Engineer: How does an antibody grip a surface where acidic side chains, which are costly to strip of water, lie beside a hydrophobic patch? That is the problem posed by this STAS/SEC14 domain-containing protein from Aequorivita.

Target: MIQLPLKLIELEFVKIEFYEHYMISTFIEGMILNNEDVYEIQQLAAGFYQDKPFGYISNRVNDYSRNLSPKSYNIQLPTMFAFAIVYKTDTSLRVANFEKFFIKAPFKTFQSLSEAKEWMRELSG

Starting Fv: VH: QVQLVQSGAEVKKPGSSVKVSCKASGGTFSTVWWHWVRQAPGQGLEWIGRIFPEFNITNYNQKFKGRATITADKSTSTAYMELSSLRSEDTAVYYCARDGYLRSKYLAYWGQGTLVTVSS VL: QIQLTQSPSSLSASVGDRVTITCSASSSVNNIYWYQQKPGKAPKAWIYYTNKLESGVPSRFSGSGSGTDYTLTISSLQPEDFATYYCQQRDGPPFTFGGGTKVEIK

Folding the sequences together gives this model.
Amino acid sequence: MIQLPLKLIELEFVKIEFYEHYMISTFIEGMILNNEDVYEIQQLAAGFYQDKPFGYISNRVNDYSRNLSPKSYNIQLPTMFAFAIVYKTDTSLRVANFEKFFIKAPFKTFQSLSEAKEWMRELSG
Amino acid sequence: QVQLVQSGAEVKKPGSSVKVSCKASGGTFSTVWWHWVRQAPGQGLEWIGRIFPEFNITNYNQKFKGRATITADKSTSTAYMELSSLRSEDTAVYYCARDGYLRSKYLAYWGQGTLVTVSS
Amino acid sequence: QIQLTQSPSSLSASVGDRVTITCSASSSVNNIYWYQQKPGKAPKAWIYYTNKLESGVPSRFSGSGSGTDYTLTISSLQPEDFATYYCQQRDGPPFTFGGGTKVEIK
């Protein structure tokens, strides 16, 4: 089933789709992700969902690099109930497996966005 | 061309409040961060806080939390900063600033500043 | 909260001199952002992402550093470079500024 997001925020470096119980971020090709970018995404998530539980999907369909310190993985979103990564490459999967050590929420990787969305629906339902 | 025009200078007594406005034109208003920064005479820059108008998200420097209130009016493209319980050390030029268009990573656009003088 | 210490607080130099300003963070940051402020005017964005010059900034300016130690360098000081320079961190709020470095031309 195809559903439209409740809110769409398009910044020059990321597209963010907000659904009732989960959000999807898609970074642009060639992005260098810094600590501030991660913090900004957390702030936008908190602003949209406030006290409501939500799941987070990182849709890694584009290649981008990371310039992150360990502290950027200290996610301060107590209502985030799950973290999903949709990957296309072995490199993206290896990075995701490293990131798993720092994510305090239930964590899964998927090869398709539809699978990640279904998981979020199951957890919210 | 982004332009930020702030309200005029104010003279206030200790214990009162001040509300400074910042009217934006020529750019995106609701989906960028708006910051407030002050500068006491002869002193450096001090970050007060920011707002993301689309979701009404605010962050404050803890030094001002409880005294500073940052708001935005999307219909008039105007950001506001109100500082209560004013003291003489609050005498400063208050700037509004918007993050740069690309990636919102630095304060690229600044208002002209609003002098707030607190004296008995 | 991350504190930024700029050094020196002020300096005097001659036209043509190489000038170096330091910005030290109390804990590691990803990047430092620099602003130029002339007397009576609002600050201007000058250097972002540690070493990227804002549009219109002369190539005699450069930024470098990593971790806790960052610098702004003017390779050949010009009269129009008389200003105060501020560093800022943006790793998380409060987005603190350094105390500033006033550059005076002899």
């Amino acid at each position: 089933m195809i559903q439209l997001p409740l809110k769409l925020i398009e910044l020059e470096f990321v597209k963010i789709e907000f659904y009732e119980h989960y959000m999807i971020s898609t970074f642009i090709e060639g992005m260098i992700l810094n600590n501030e970018d991660v913090y900004e995404i957390q702030q936008l998530a908190a602003g949209f969902y406030q006290d409501k539980p939500f799941g987070y999907i990182s849709n890694r369909v584009n290649d981008y690099s990371r310039n992150l310190s360990p502290k950027s993985y200290n996610i301060q979103l107590p209502t985030m109930f799950a973290f999903a990564i949709v990957y296309k490459t072995d490199t993206s999967l290896r990075v995701a497996n490293f990131e798993k050590f720092f994510i305090k929420a239930p964590f899964k990787t998927f090869q398709s966005l539809s699978e990640a969305k279904e998981w979020m629906r199951e957890l919210s339902g | 061309q982004v332009q930020l025009v702030q309200s005029g200078a104010e003279v206030k007594k200790p214990g009162s409040s001040v509300k400074v406005s910042c009217k934006a034109s020529g750019g995106t208003f609701s989906t960028v961060w708006w910051h407030w920064v002050r500068q006491a005479p002869g002193q450096g820059l001090e970050w007060i806080g920011r707002i993301f108008p689309e979701f009404n998200i605010t962050n404050y420097n803890q030094k001002f939390k409880g005294r500073a209130t940052i708001t935005a009016d999307k219909s008039t493209s105007t950001a506001y900063m109100e500082l209560s319980s004013l003291r003489s050390e609050d005498t400063a030029v208050y700037y509004c600033a918007r993050d740069g268009y690309l990636r919102s990573k630095y304060l690229a656009y600044w208002g002209q500043g609003t002098l707030v003088t607190v004296s008995s | 909260q991350i504190q930024l210490t700029q050094s020196p607080s002020s300096l005097s130099a001659s036209v043509g001199d190489r000038v170096t300003i330091t910005c030290s963070a109390s804990s590691s940051v990803n990047n430092i952002y620099w602003y130029q402020q002339k007397p009576g005017k609002a600050p201007k964005a000058w250097i972002y992402y540690t070493n990227k010059l804002e549009s219109g900034v002369p190539s005699r300016f450069s930024g470098s550093g990593s971790g806790t130690d960052y610098t702004l360098t003017i390779s050949s000081l010009q009269p129009e470079d008389f200003a105060t320079y501020y560093c800022q961190q943006r790793d998380g709020p409060p987005f603190t500024f350094g105390g500033g470095t006033k550059v005076e031309i002899k």

Analyst: Every structure here is computed, and every effect on binding is a prediction from the modelled interface, not a measurement. Antibody residues carry HC or LC for heavy or light chain, numbered sequentially along each; all other residues are the target's.

Engineer: What happens with HC p.Ile57Arg, HC p.Tyr101Phe and LC p.Arg90Glu?

Analyst: They are predicted to destabilize the complex severely. Originally, HC Ile57 in CDR-H2 rests against target Leu44 and Gly47, HC Tyr101 in CDR-H3 hydrogen-bonds to Glu12, and LC Arg90 in CDR-L3 grazes Glu36. Placing an acid near Glu36 may hurt, but the variant has no reliable pose to show why it loses.

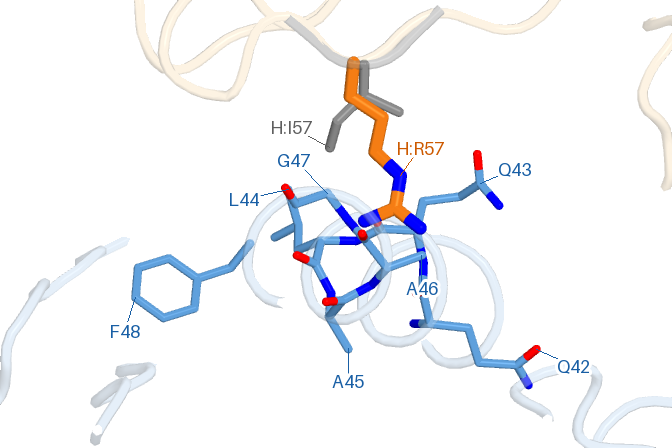
HC p.Ile57Arg overlaid on the earlier pose near Leu44 and Gly47, with the old side chain gray, the new orange and target residues blue. Here and below, any dashes link polar atoms that lie close in one sampled model; the discussion ignores those that don't recur across predictions.

Engineer: And HC p.Arg50Asn in CDR-H2?

Analyst: The modelled interface improves, making this the best design so far. HC Arg50 forms a salt bridge with target Glu40, whereas asparagine makes no consistent contact. The contacts do not explain the gain.

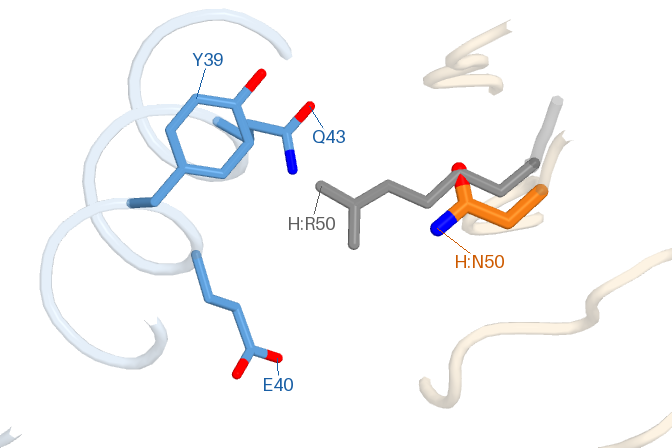
HC p.Arg50Asn beside target Tyr39, Glu40 and Gln43.

Engineer: What about adding HC p.Leu102Pro, HC p.Lys105Asp and LC p.Arg90Tyr?

Analyst: The modelled interface deteriorates sharply, leaving no dependable pose. In the best design so far, HC Leu102 makes a backbone hydrogen bond to target Glu12, while HC Lys105 lies against Phe13 and Glu36 and pairs with Glu40. Proline could distort CDR-H3, and aspartate could repel those acids.

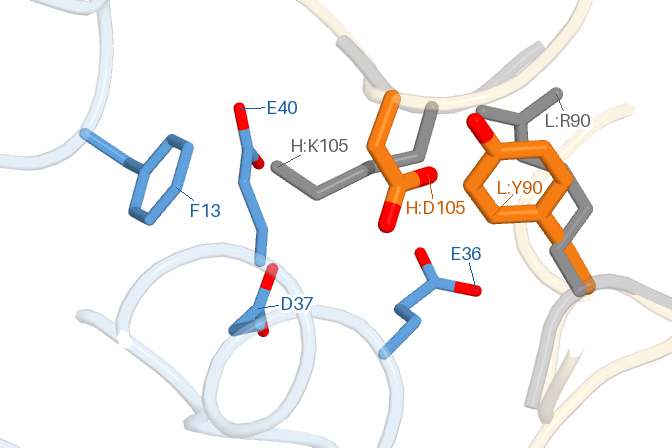
HC p.Lys105Asp and LC p.Arg90Tyr overlaid on the earlier pose near target Glu36 and Glu40.

Engineer: How does HC p.Asn59Ser fare in CDR-H2?

Analyst: It is predicted to destabilize the complex. HC Asn59 hydrogen-bonds to target Gln43, while serine only brushes Gln43 and Tyr39. Serine is also polar, but probably too short to keep the bond.

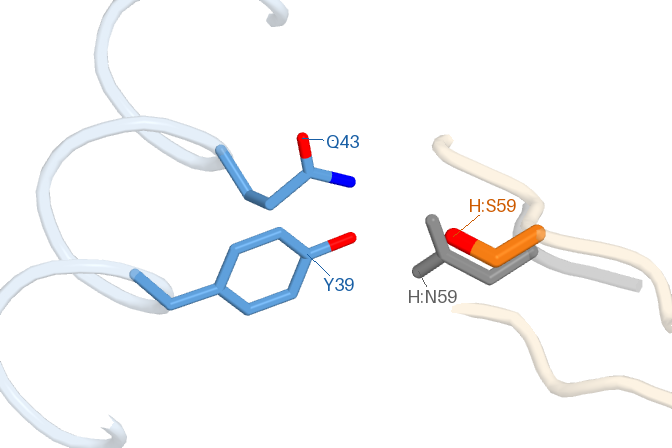
HC p.Asn59Ser beside target Tyr39 and Gln43.

Engineer: And HC p.Phe52Tyr with LC p.Asn31Asp?

Analyst: The modelled interface deteriorates. Either ring at HC 52 meets target Leu44, and either residue at LC 31 skims Asn34. Elsewhere, LC Asn30 loses its hydrogen bond to the Asn35 backbone, and LC Asp91 comes close to the like-charged Glu36. These indirect changes may account for the loss.

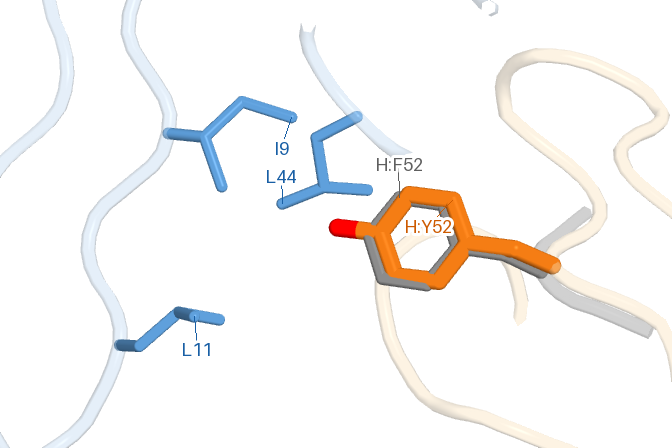
HC p.Phe52Tyr beside target Ile9, Leu11 and Leu44.

Engineer: What follows from HC p.Thr31Leu, LC p.Asp91Ser and LC p.Pro93Trp?

Analyst: They are predicted to destabilize the complex greatly, and the variant cannot be placed reliably. Beforehand, HC Thr31 in CDR-H1 grazes target Ile9 and Leu11. In CDR-L3, LC Asp91 hydrogen-bonds to Asn35 and pairs with Lys71, while LC Pro93 rests on Tyr39. Losing the charge or crowding Tyr39 could each contribute.

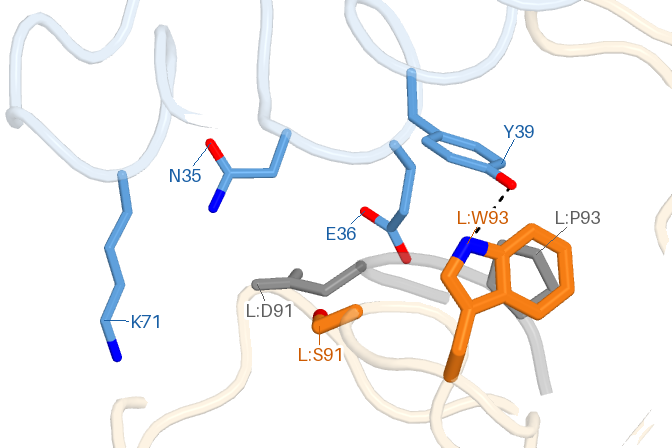
LC p.Asp91Ser and LC p.Pro93Trp with target Asn35, Tyr39 and Lys71.

Engineer: How about HC p.Gly100Arg, HC p.Lys105Arg and LC p.Arg90Thr?

Analyst: The modelled interface deteriorates. HC Arg100 brushes target Glu12, where glycine has no regular contact, and LC Thr90 gains a hydrogen bond to Glu36. However, HC Arg105 loses lysine's packing and its salt bridge to Glu40 despite keeping the charge, which may outweigh the additions.

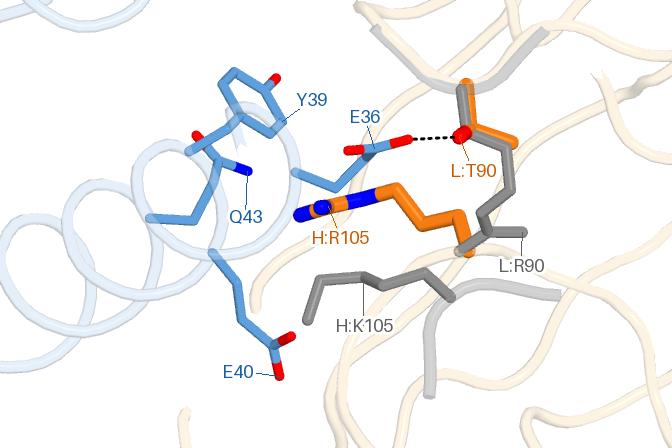
HC p.Lys105Arg and LC p.Arg90Thr near target Glu36 and Glu40, with the old binder overlaid on the new pose.

Engineer: And HC p.Gly100Glu, HC p.Leu102Ile and HC p.Lys105Asp, all in CDR-H3?

Analyst: A large destabilization of the complex is predicted, with no trustworthy pose. The lysine that pairs with target Glu40 disappears, and the HC Leu102 backbone bond to Glu12 may be disturbed. Repulsion is plausible, since the loop gains two acids while facing an acidic surface.

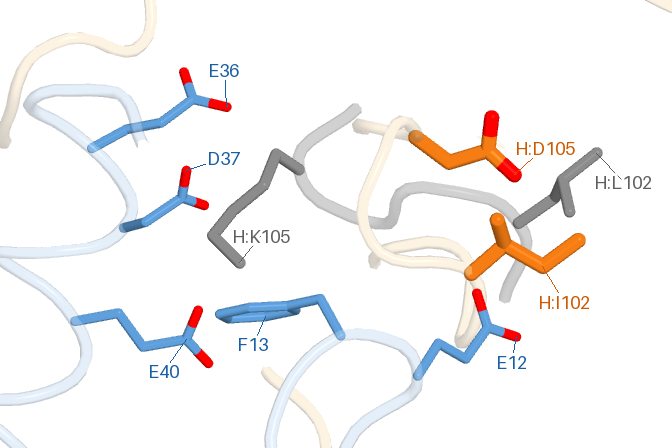
HC p.Lys105Asp and HC p.Leu102Ile overlaid on the earlier pose near target Glu12, Glu36 and Glu40.

Engineer: What do HC p.Tyr101Pro and LC p.Asn30Gln do?

Analyst: They are predicted to stabilize the complex, and both carry forward. Proline retains little of tyrosine's packing against target Glu12. In CDR-L1, LC Gln30 keeps the contacts with Asn34 and Asn35, and also lies against Asn67 and hydrogen-bonds to its backbone. Glutamine's extra reach may help, as may proline's stiffening of CDR-H3; neither is tested alone.

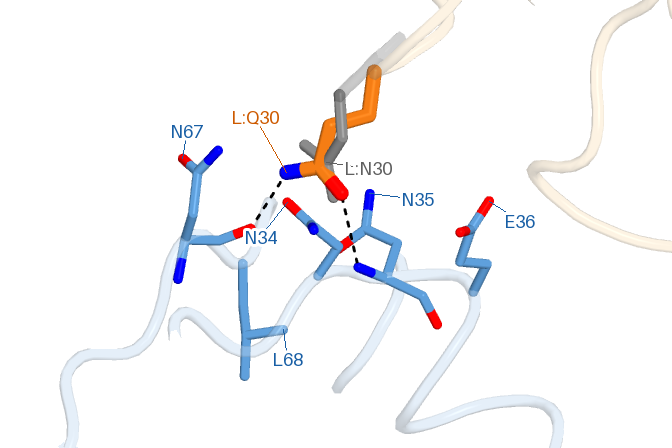
LC p.Asn30Gln beside target Asn34, Asn35 and Asn67.

Engineer: What about HC p.Thr31Ile with HC p.Arg103Lys?

Analyst: The modelled interface is about as good as before, so neither is kept. HC Ile31 only skims target Glu10 and Leu11. In CDR-H3, HC Lys103 trades arginine's backbone hydrogen bond to Glu12 for packing against Phe13 and Met31 and a salt bridge with Asp37, perhaps an even exchange.

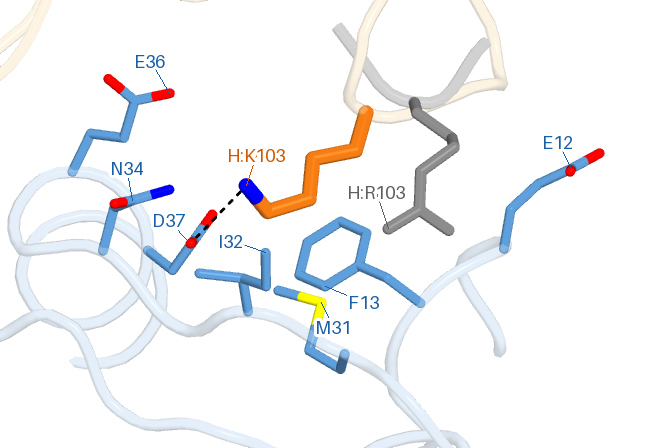
HC p.Arg103Lys beside target Glu12, Phe13, Met31 and Asp37.

Engineer: And HC p.Thr31Ile and HC p.Arg103Lys together with HC p.Asn56Asp?

Analyst: Predicted stability is essentially unchanged. HC Ile31 now nestles against target Ile9 and Leu11, and HC Lys103 makes the same trade. Neither residue at HC 56 in CDR-H2 holds a target contact. The best design so far stands.

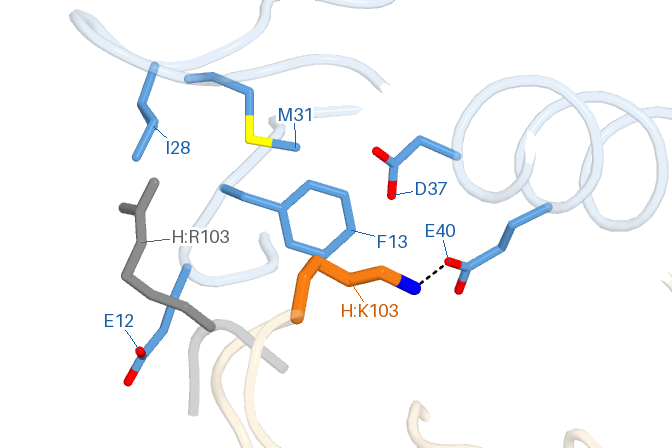
HC p.Arg103Lys with target Phe13, Met31 and Asp37.

Engineer: How does HC p.Phe55Trp fare in CDR-H2?

Analyst: The modelled interface deteriorates badly. HC Phe55 fits among target Lys7, Ile9, Phe18, Leu44, Gly47 and Phe48, spanning strand and helix. Tryptophan loses Leu44 and Gly47 on the helix, suggesting that the larger ring cannot seat as well in this mostly hydrophobic pocket.

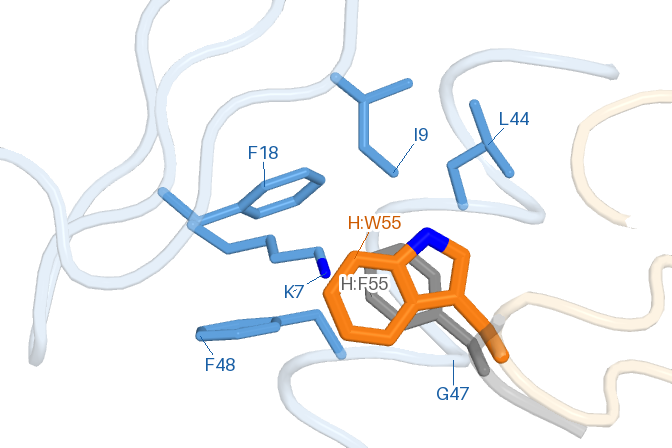
HC p.Phe55Trp among target Ile9, Phe18, Leu44, Gly47 and Phe48.

Engineer: What happens with HC p.Ile57Val, HC p.Leu102Thr and HC p.Arg103Lys?

Analyst: They are predicted to stabilize the complex and join the best design so far. HC Val57 gives up isoleucine's packing, only grazing target Gln43 and Gly47. HC Thr102 settles against Glu12, which leucine by now scarcely reaches, and HC Lys103 again engages Phe13, Met31 and Asp37. Earlier variants with this lysine show no gain, so threonine, valine or the combination may be responsible.

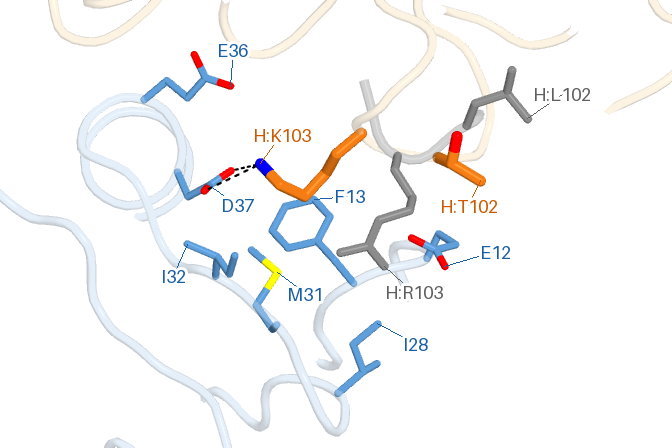
HC p.Arg103Lys and HC p.Leu102Thr beside target Glu12, Phe13, Met31 and Asp37.

Engineer: And HC p.Val57Leu?

Analyst: Predicted stability hardly moves, so valine stays. Leucine lies against target Gln43, Leu44 and Gly47, where valine has little contact, so fuller packing here seems to add little.

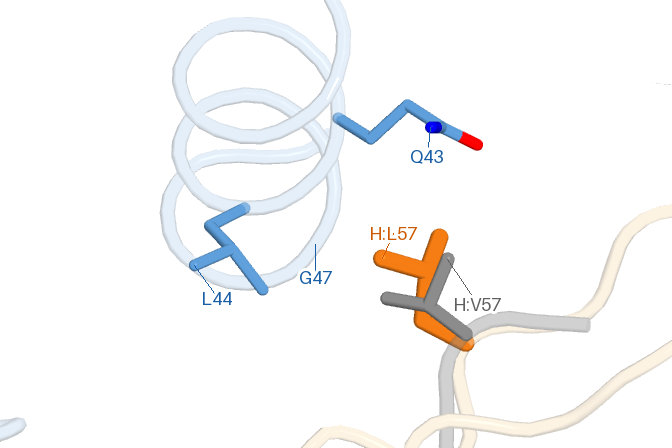
HC p.Val57Leu beside target Gln43, Leu44 and Gly47.

Engineer: What does HC p.Thr31Ile do alone?

Analyst: The modelled interface holds level, and threonine remains. Both residues brush target Ile9 and Leu11, with isoleucine also skimming Glu10. These contacts are probably too peripheral to matter.

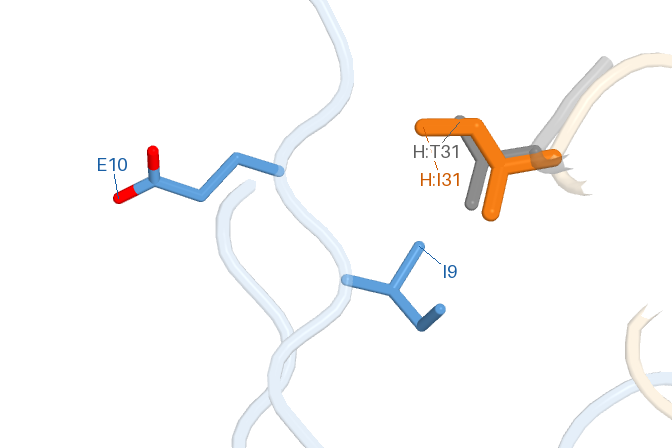
HC p.Thr31Ile beside target Ile9 and Glu10.

Engineer: And HC p.Thr31Ile with HC p.Lys105Arg?

Analyst: The pair is predicted to be roughly neutral and is not kept. HC Ile31 rests against target Leu11. Neither lysine nor arginine at HC 105 has a consistent contact in this design, so arginine may be tolerated because there is no longer a salt bridge to lose.

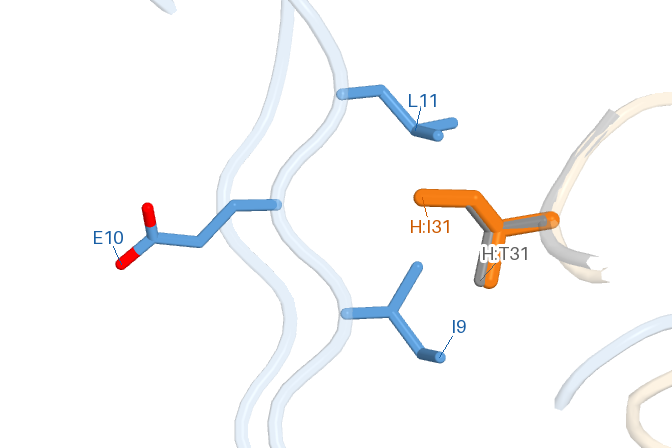
HC p.Thr31Ile beside target Ile9, Glu10 and Leu11.

Engineer: Which design is best overall?

Analyst: It combines HC p.Arg50Asn, HC p.Ile57Val, HC p.Tyr101Pro, HC p.Leu102Thr, HC p.Arg103Lys and LC p.Asn30Gln. Its interface is confidently modelled and predicted to be far better than the starting one.

Final Fv: VH: QVQLVQSGAEVKKPGSSVKVSCKASGGTFSTVWWHWVRQAPGQGLEWIGNIFPEFNVTNYNQKFKGRATITADKSTSTAYMELSSLRSEDTAVYYCARDGPTKSKYLAYWGQGTLVTVSS VL: QIQLTQSPSSLSASVGDRVTITCSASSSVQNIYWYQQKPGKAPKAWIYYTNKLESGVPSRFSGSGSGTDYTLTISSLQPEDFATYYCQQRDGPPFTFGGGTKVEIK

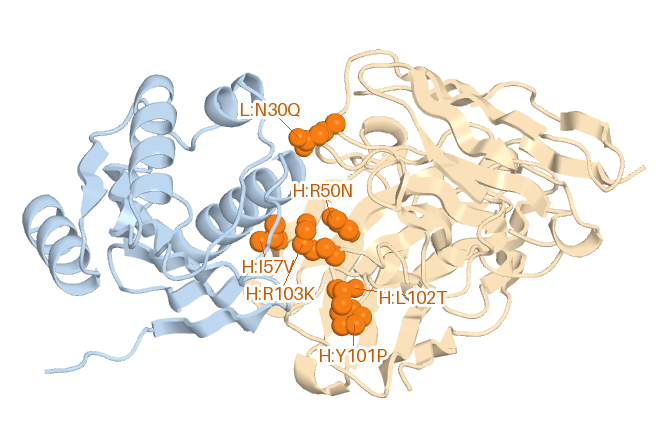
The final complex, with the target pale blue, the binder pale orange and side chains differing from the start as orange spheres.

Engineer: What does this target want from a binder?

Analyst: The predictions favor phenylalanine at HC 55 in the hydrophobic pocket and asparagine at HC 59 reaching target Gln43, each supported by a single substitution. Nearby in the model, HC Phe52 covers Leu44, HC Glu54 pairs with Lys7, and HC Trp33 hydrogen-bonds to Glu40.

Across the polar surface, the favored design has HC Thr102 against Glu12, HC Lys103 paired with Asp37, and LC Gln30 bonding to the Asn35 and Asn67 backbones, although their gains come only in combinations. HC Tyr106 and LC Tyr33 hydrogen-bond to Glu36, and LC Pro93 rests on Tyr39.

The predictions disfavor tryptophan at HC 55, serine at HC 59, and the combinations that add acids near the target's acidic surface or replace LC Asp91 and LC Pro93. Extra contact alone earns little: fuller packing from isoleucine at HC 31 or leucine at HC 57 brings no predicted gain, and HC 50 does better with a neutral asparagine than with a salt-bridging arginine.